Designing a minibinder against a plasmid stabilization protein

The target is a plasmid stabilization protein from unclassified Betaproteobacteria, or possibly one domain of it. Its site spans a helical surface, where hydrophobic side chains sit among charged ones, and the neighboring strands.

Target sequence: MQIVYRRAAEGEFYEAAVRYEDRSLGLGRRFIAEVDASLQRALEHPAIYAELYRGIRGVSVRGFPYTVYFRAERDRLVVMAVFHDKRDPKVWQGRA

Starting binder, 88 residues: QSAKSLSKSERKIRRRIRRKALRLIKREFGGGDEDEDEEYSPPPPDELASILSEVFPYFREKLANEEEEEEEDDDDDDDDDEEEEEEQ

Co-folded model of the target and the binder:
């Protein structure tokens, strides 16, 4: 099973990583690593993450106030959004 | 520490650095010209992290040593919202 990103989610991921690295050198690298770790856990057992909206599930990024929203497909995990926890969920729900 | 401890001009420079870094990353790894429905394989995490670690010191040194070279149209339009302000 492989991981792919929708364009909006890819942009959100890069924007967050850049913002954290600007805040403190090395912090963006840590964010990238924790997002990857979160997605690897979801790859192993995608069904344990409850469906939140129309097939979209979420996994929290450890140590950061971010959640990665994804859809599990037969051969892949599609990242739909990379959102700060305080952001309006209607925005990623519109991508379903 | 916190970006809020920086002066107004320092915050503007930091926003420009972030914008330049983001554009470089999107050029290296993003599609750049595809529509929003396309799906992309992410870069290897170590590769993305390495690029990020290299470009920030470079842009900080370049912008700190020299004036704002009007490479961009506006230097503070897109980042004037200060999203960090709403957090803490």

All structures and binding outcomes here are computed predictions, not measurements.

The binder starts with two helices lying against the target's helices, joined by an acidic loop that runs along the strands and followed by an acidic tail. Each candidate adds substitutions to the running best and is compared with it.

The D37F/F56Y/R60K/E83N variant is predicted to be less able to bind the target. Binder D37 loses its salt bridge to target R6, and K60 does not keep the arginine's bonds to target D22. Y56 adds a hydrogen bond to D22, apparently too little to compensate, while tail position 83 has no stable contact either way.

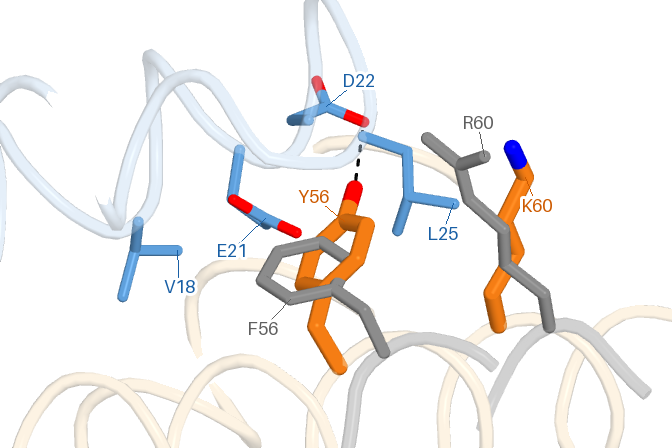
F56Y and R60K near target V18, E21 and D22, with old side chains gray, new ones orange and target residues blue. Here and below, any dashes link polar atoms that lie close in one sampled model; some don't hold up in repeat predictions, and the text doesn't count them.

Modelled binding after R14Y/K26R/E36M/P43E deteriorates sharply. No reliable pose emerges, so the new contacts are unknown. The replaced residues only graze the target, except for binder R14 in the first helix, whose salt bridge to target D22 tyrosine cannot make.

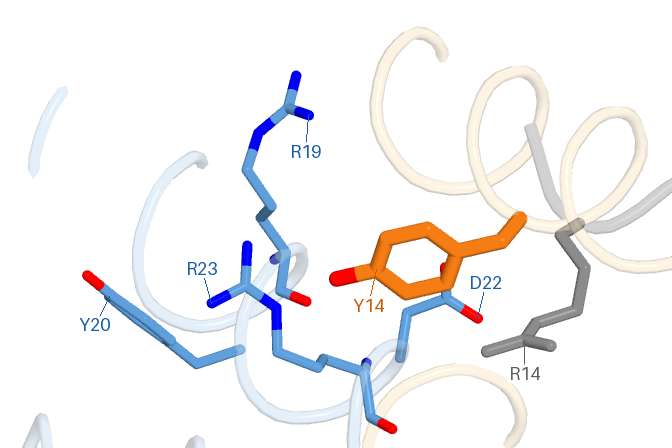
R14Y, laid onto the earlier pose, near target R19, D22 and R23.

For F29D/E36Y/Y40E, the predicted effect is strongly unfavorable, and the binder cannot be placed with confidence. Its loop residue Y40 had rested against target R7 and E10, and F29 lay near target E10 and Y14. Putting acids beside E10 may cause repulsion.

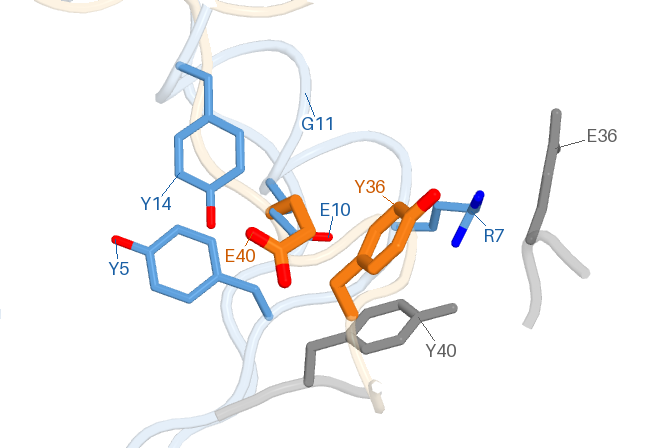
Y40E and E36Y, laid onto the earlier pose, near target Y5, R7 and E10.

R14Y/L52Y/E83Q/E87D is expected to leave the binder far less able to bind, again without a trustworthy pose. Besides giving up R14's salt bridge, it changes L52, which sits in the second helix against target A17, V18, E21 and G28. Tyrosine may be too bulky there.

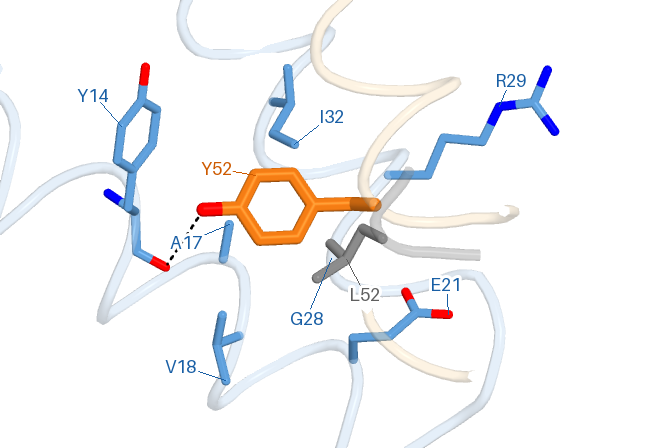
L52Y among target A17, V18, E21 and G28.

Predicted binding after D35Y/E36K/R60Q remains comparable, and the running best stays. Binder position 60 lets go of target D22, and the loop loses hydrogen bonds to target R7 and its salt bridge to R6. These polar contacts look dispensable, perhaps because water competes for them.

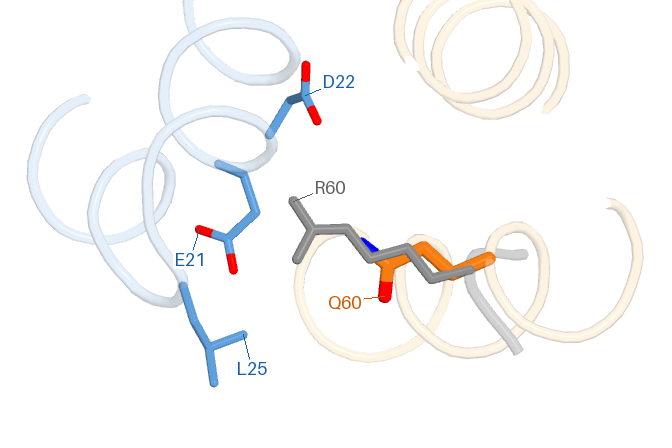
R60Q near target E21, D22 and L25.

The computed call on Y40V is favorable, and it becomes the running best. Valine keeps the backbone hydrogen bond to target Y5 and the contact with R7 and E10, though tyrosine's hydrogen bond to R7 and several other loop bonds disappear. Lost bonds do not explain a gain, but valine's preference for an extended backbone may suit pairing with the target strand.

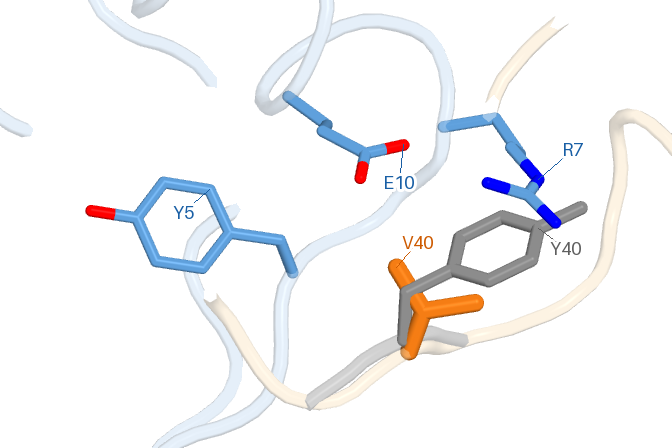
Y40V beside target Y5, R7 and E10.

The A3L/L24R/E85Y variant is predicted to bind better, and all three substitutions carry forward. Binder L3 and R24 have no lasting target contact, and Y85 only brushes target K86. Binder L52 now also reaches target I32, but the contacts give no clear cause for the gain.

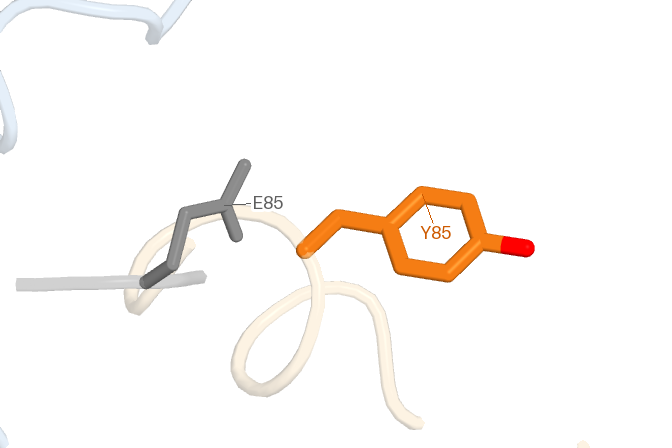
E85Y, with the old binder laid onto the new pose and no target residue near enough to draw.

Modelled binding after R18M/L22Y/P42Q/L52F falls steeply, leaving no dependable pose. All four are interface positions: binder R18 paired with target D22, L22 lay on Y14 and E15, and P42 on I3 and Y5. Lost charge or crowding by the new rings could each contribute.

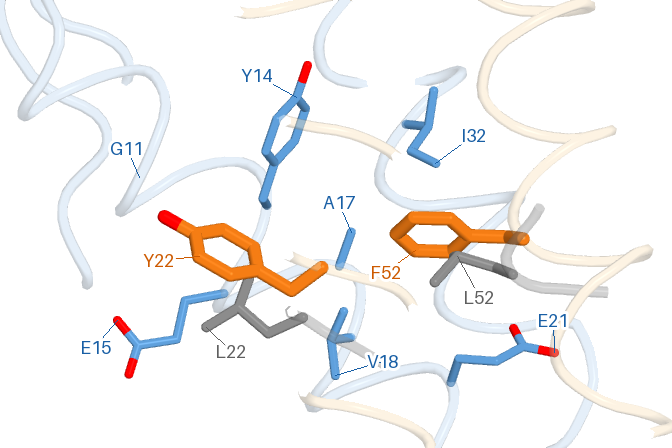
L52F and L22Y near target Y14, E15, A17 and V18.

V55W is judged unfavorable for predicted binding. Neither side chain at this binder position holds a contact with the target, yet L52 loses touch with target I32. The large ring may disturb how the second helix sits.

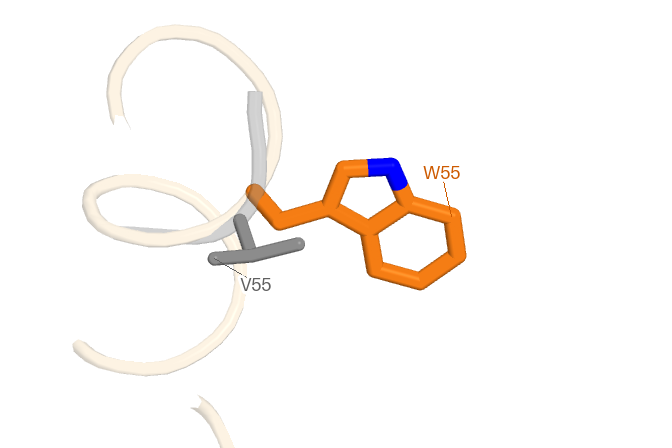
V55W, with no target residue close enough to show.

With E36V/E38D/S41M/F56W, the binder is expected to bind far more weakly. The shorter D38 loses the salt bridge to target R7, while M41 gains contact with target Q2. W56 no longer covers target V18, and binder L52 and R60 also shed contacts, which suggests a poorer fit along the second helix.

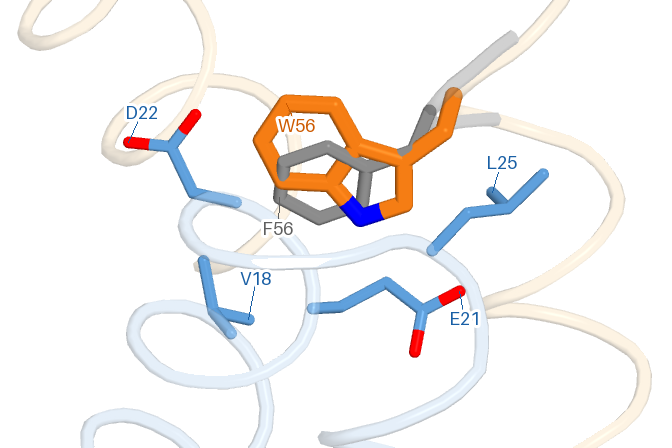
F56W near target V18, E21 and D22.

Predicted binding after L22I/E38Y/R60F drops substantially. Binder I22 trades target Y14 for V18, Y38 keeps only the backbone bond to target R7, and F60 leaves the interface. Since glutamine at 60 was tolerated, the altered packing on Y14 is a plausible suspect, though it is not tested alone.

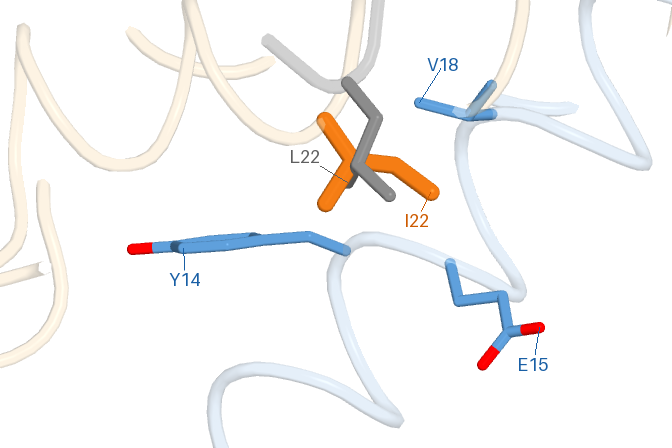
L22I beside target Y14, E15 and V18.

The modelled verdict on R18Y/A49R/E87R is strongly unfavorable. Binder Y18 still lies on target V18 and R19 but cannot form the salt bridge to D22, and R49 puts a positive charge against target R29. Binder A21 and L52 both slip off V18, so charge and packing may suffer together.

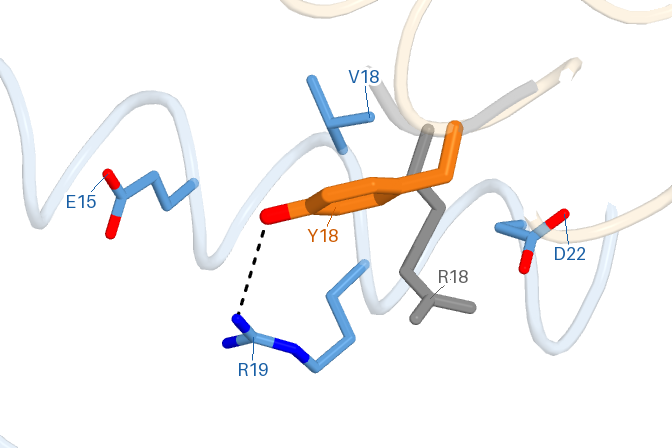
R18Y near target V18, R19 and D22.

The S9E/A21S/E28V/S41E variant is predicted to be better able to bind and becomes the running best. Binder S21 keeps alanine's contact with target V18, E41 skims target Q2 and I3, and E9 and V28 stay off the interface. In the loop, D33 gains a backbone hydrogen bond to target R7 and E39 reaches V78. L52's contact with target I32 and R60's bond to D22 go, and no single substitution can take the credit.

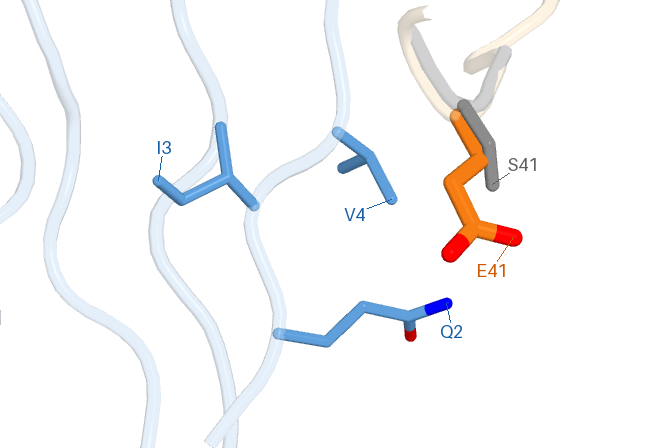
S41E near target Q2, I3 and V4.

Computed binding after P43M/L48W/L52V/E87Y deteriorates greatly, with no credible pose. Binder L48 had nestled among target F13, Y14 and I32. Tryptophan may overfill that spot, while valine at 52 may fall short of leucine's partners.

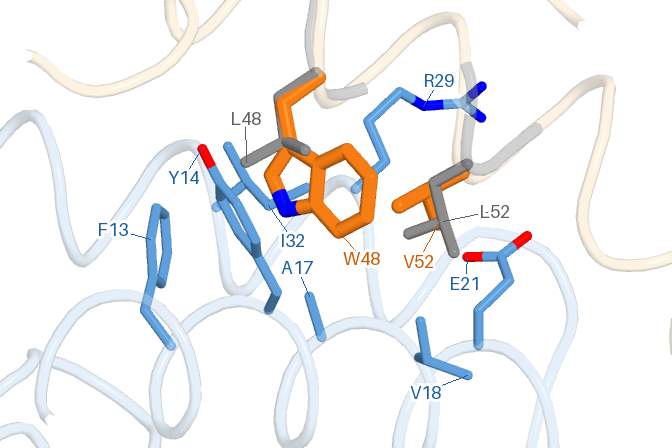
L52V and L48W near target F13, Y14, V18 and I32.

For K26Y/E41W/L52D/Y85E, the prediction is strongly unfavorable and the pose unresolved. The likeliest cause is aspartate at binder position 52, which would bury a charge against target A17 and V18, close to the acidic E21. The other positions had little or no contact.

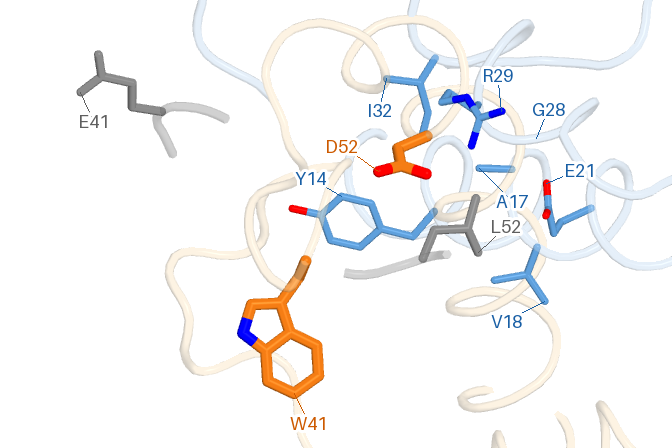
L52D and E41W, laid onto the earlier pose, with target A17, V18, E21 and G28.

F59A is expected to leave the binder much less able to bind. Neither residue has a stable target contact, and the interface changes little: binder R60 regains its salt bridge to target D22, while D33 loses its bond to R7. That does not account for the drop, so the ring may support the binder's own fold.

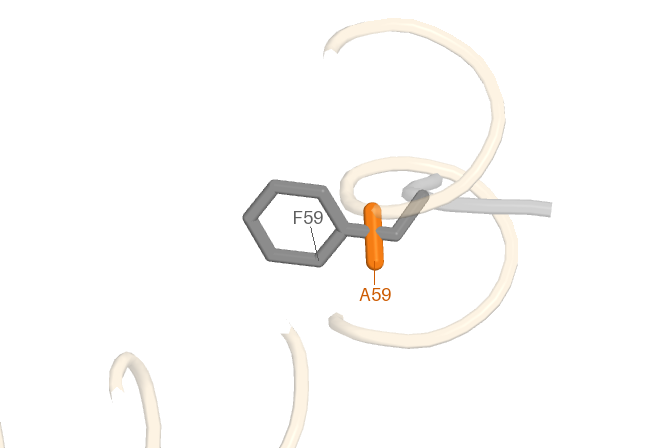
F59A, with no target residue within drawing distance.

Predicted binding after E38A is about the same, and the substitution is not kept. Binder position 38 loses its salt bridge to target R7 but retains the backbone hydrogen bond, and E39 moves off target V78. The charge at 38 seems optional.

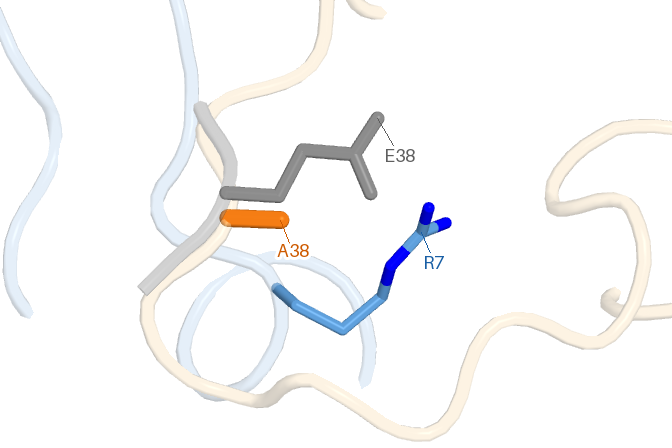
E38A beside target R7.

The computed effect of E36A/L52I/V55W is strongly unfavorable. Binder A36 gains a backbone bond to target R7, but I52 keeps only target A17 and E21, losing V18 and G28, and P42 leaves target I3. Isoleucine branches closer to the backbone and may fit less well than leucine, although V55W already hurt on its own.

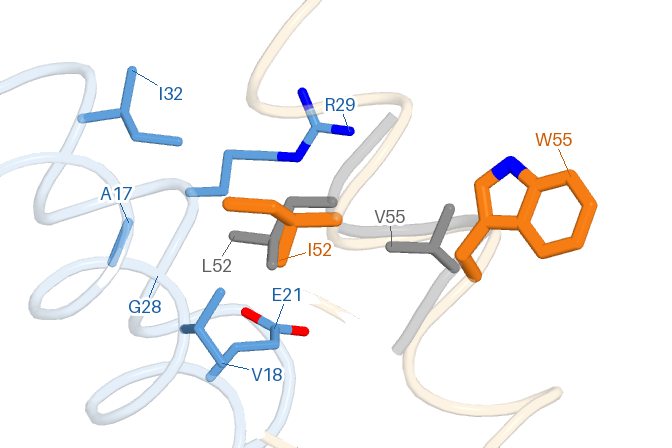
L52I and V55W, with target A17, V18, E21 and G28.

The best design overall combines Y40V, A3L/L24R/E85Y and S9E/A21S/E28V/S41E. It is predicted to bind far better than the start, with a confidently modelled interface.

Final sequence: QSLKSLSKEERKIRRRIRRKSLRRIKRVFGGGDEDEDEEVEPPPPDELASILSEVFPYFREKLANEEEEEEEDDDDDDDDDEEEYEEQ

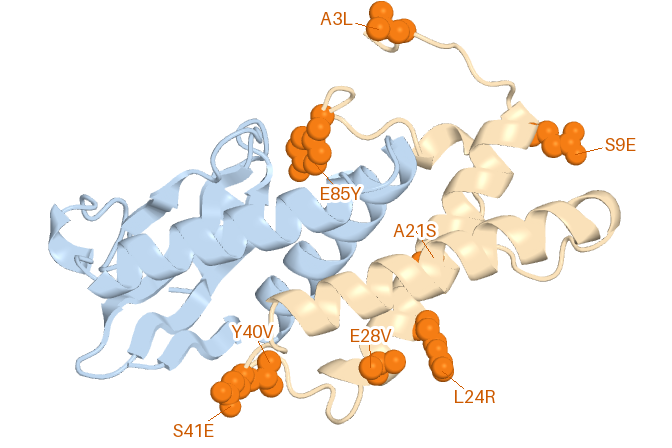
The final complex, with the target pale blue, the binder pale orange and the changed side chains as orange spheres.

The predictions favor a binder that covers the target's helical patch around F13, Y14, A17, V18 and I32 with well-fitted hydrophobic side chains: leucines at binder positions 22, 48 and 52, isoleucine at 25 and phenylalanine at 56. Every candidate that replaces L52 fares far worse, whether the newcomer is larger, smaller, charged or differently branched, though each also carries other substitutions. Beside this patch, the models favor keeping binder R14 and R18 paired with target D22, while R60 appears less important.

Along the strands, they favor backbone hydrogen bonds to target Y5 and R7, with valine over tyrosine at binder position 40. Binder P42 rests on target I3 and Y5, and E39 pairs with target R6 and R76, while the acid at 38 can be spared. The changes to avoid, by these predictions, are extra bulk or buried charge in the hydrophobic patch, a positive charge facing target R29, and tryptophan at 55 or alanine at 59, where the binder seems sensitive even without touching the target.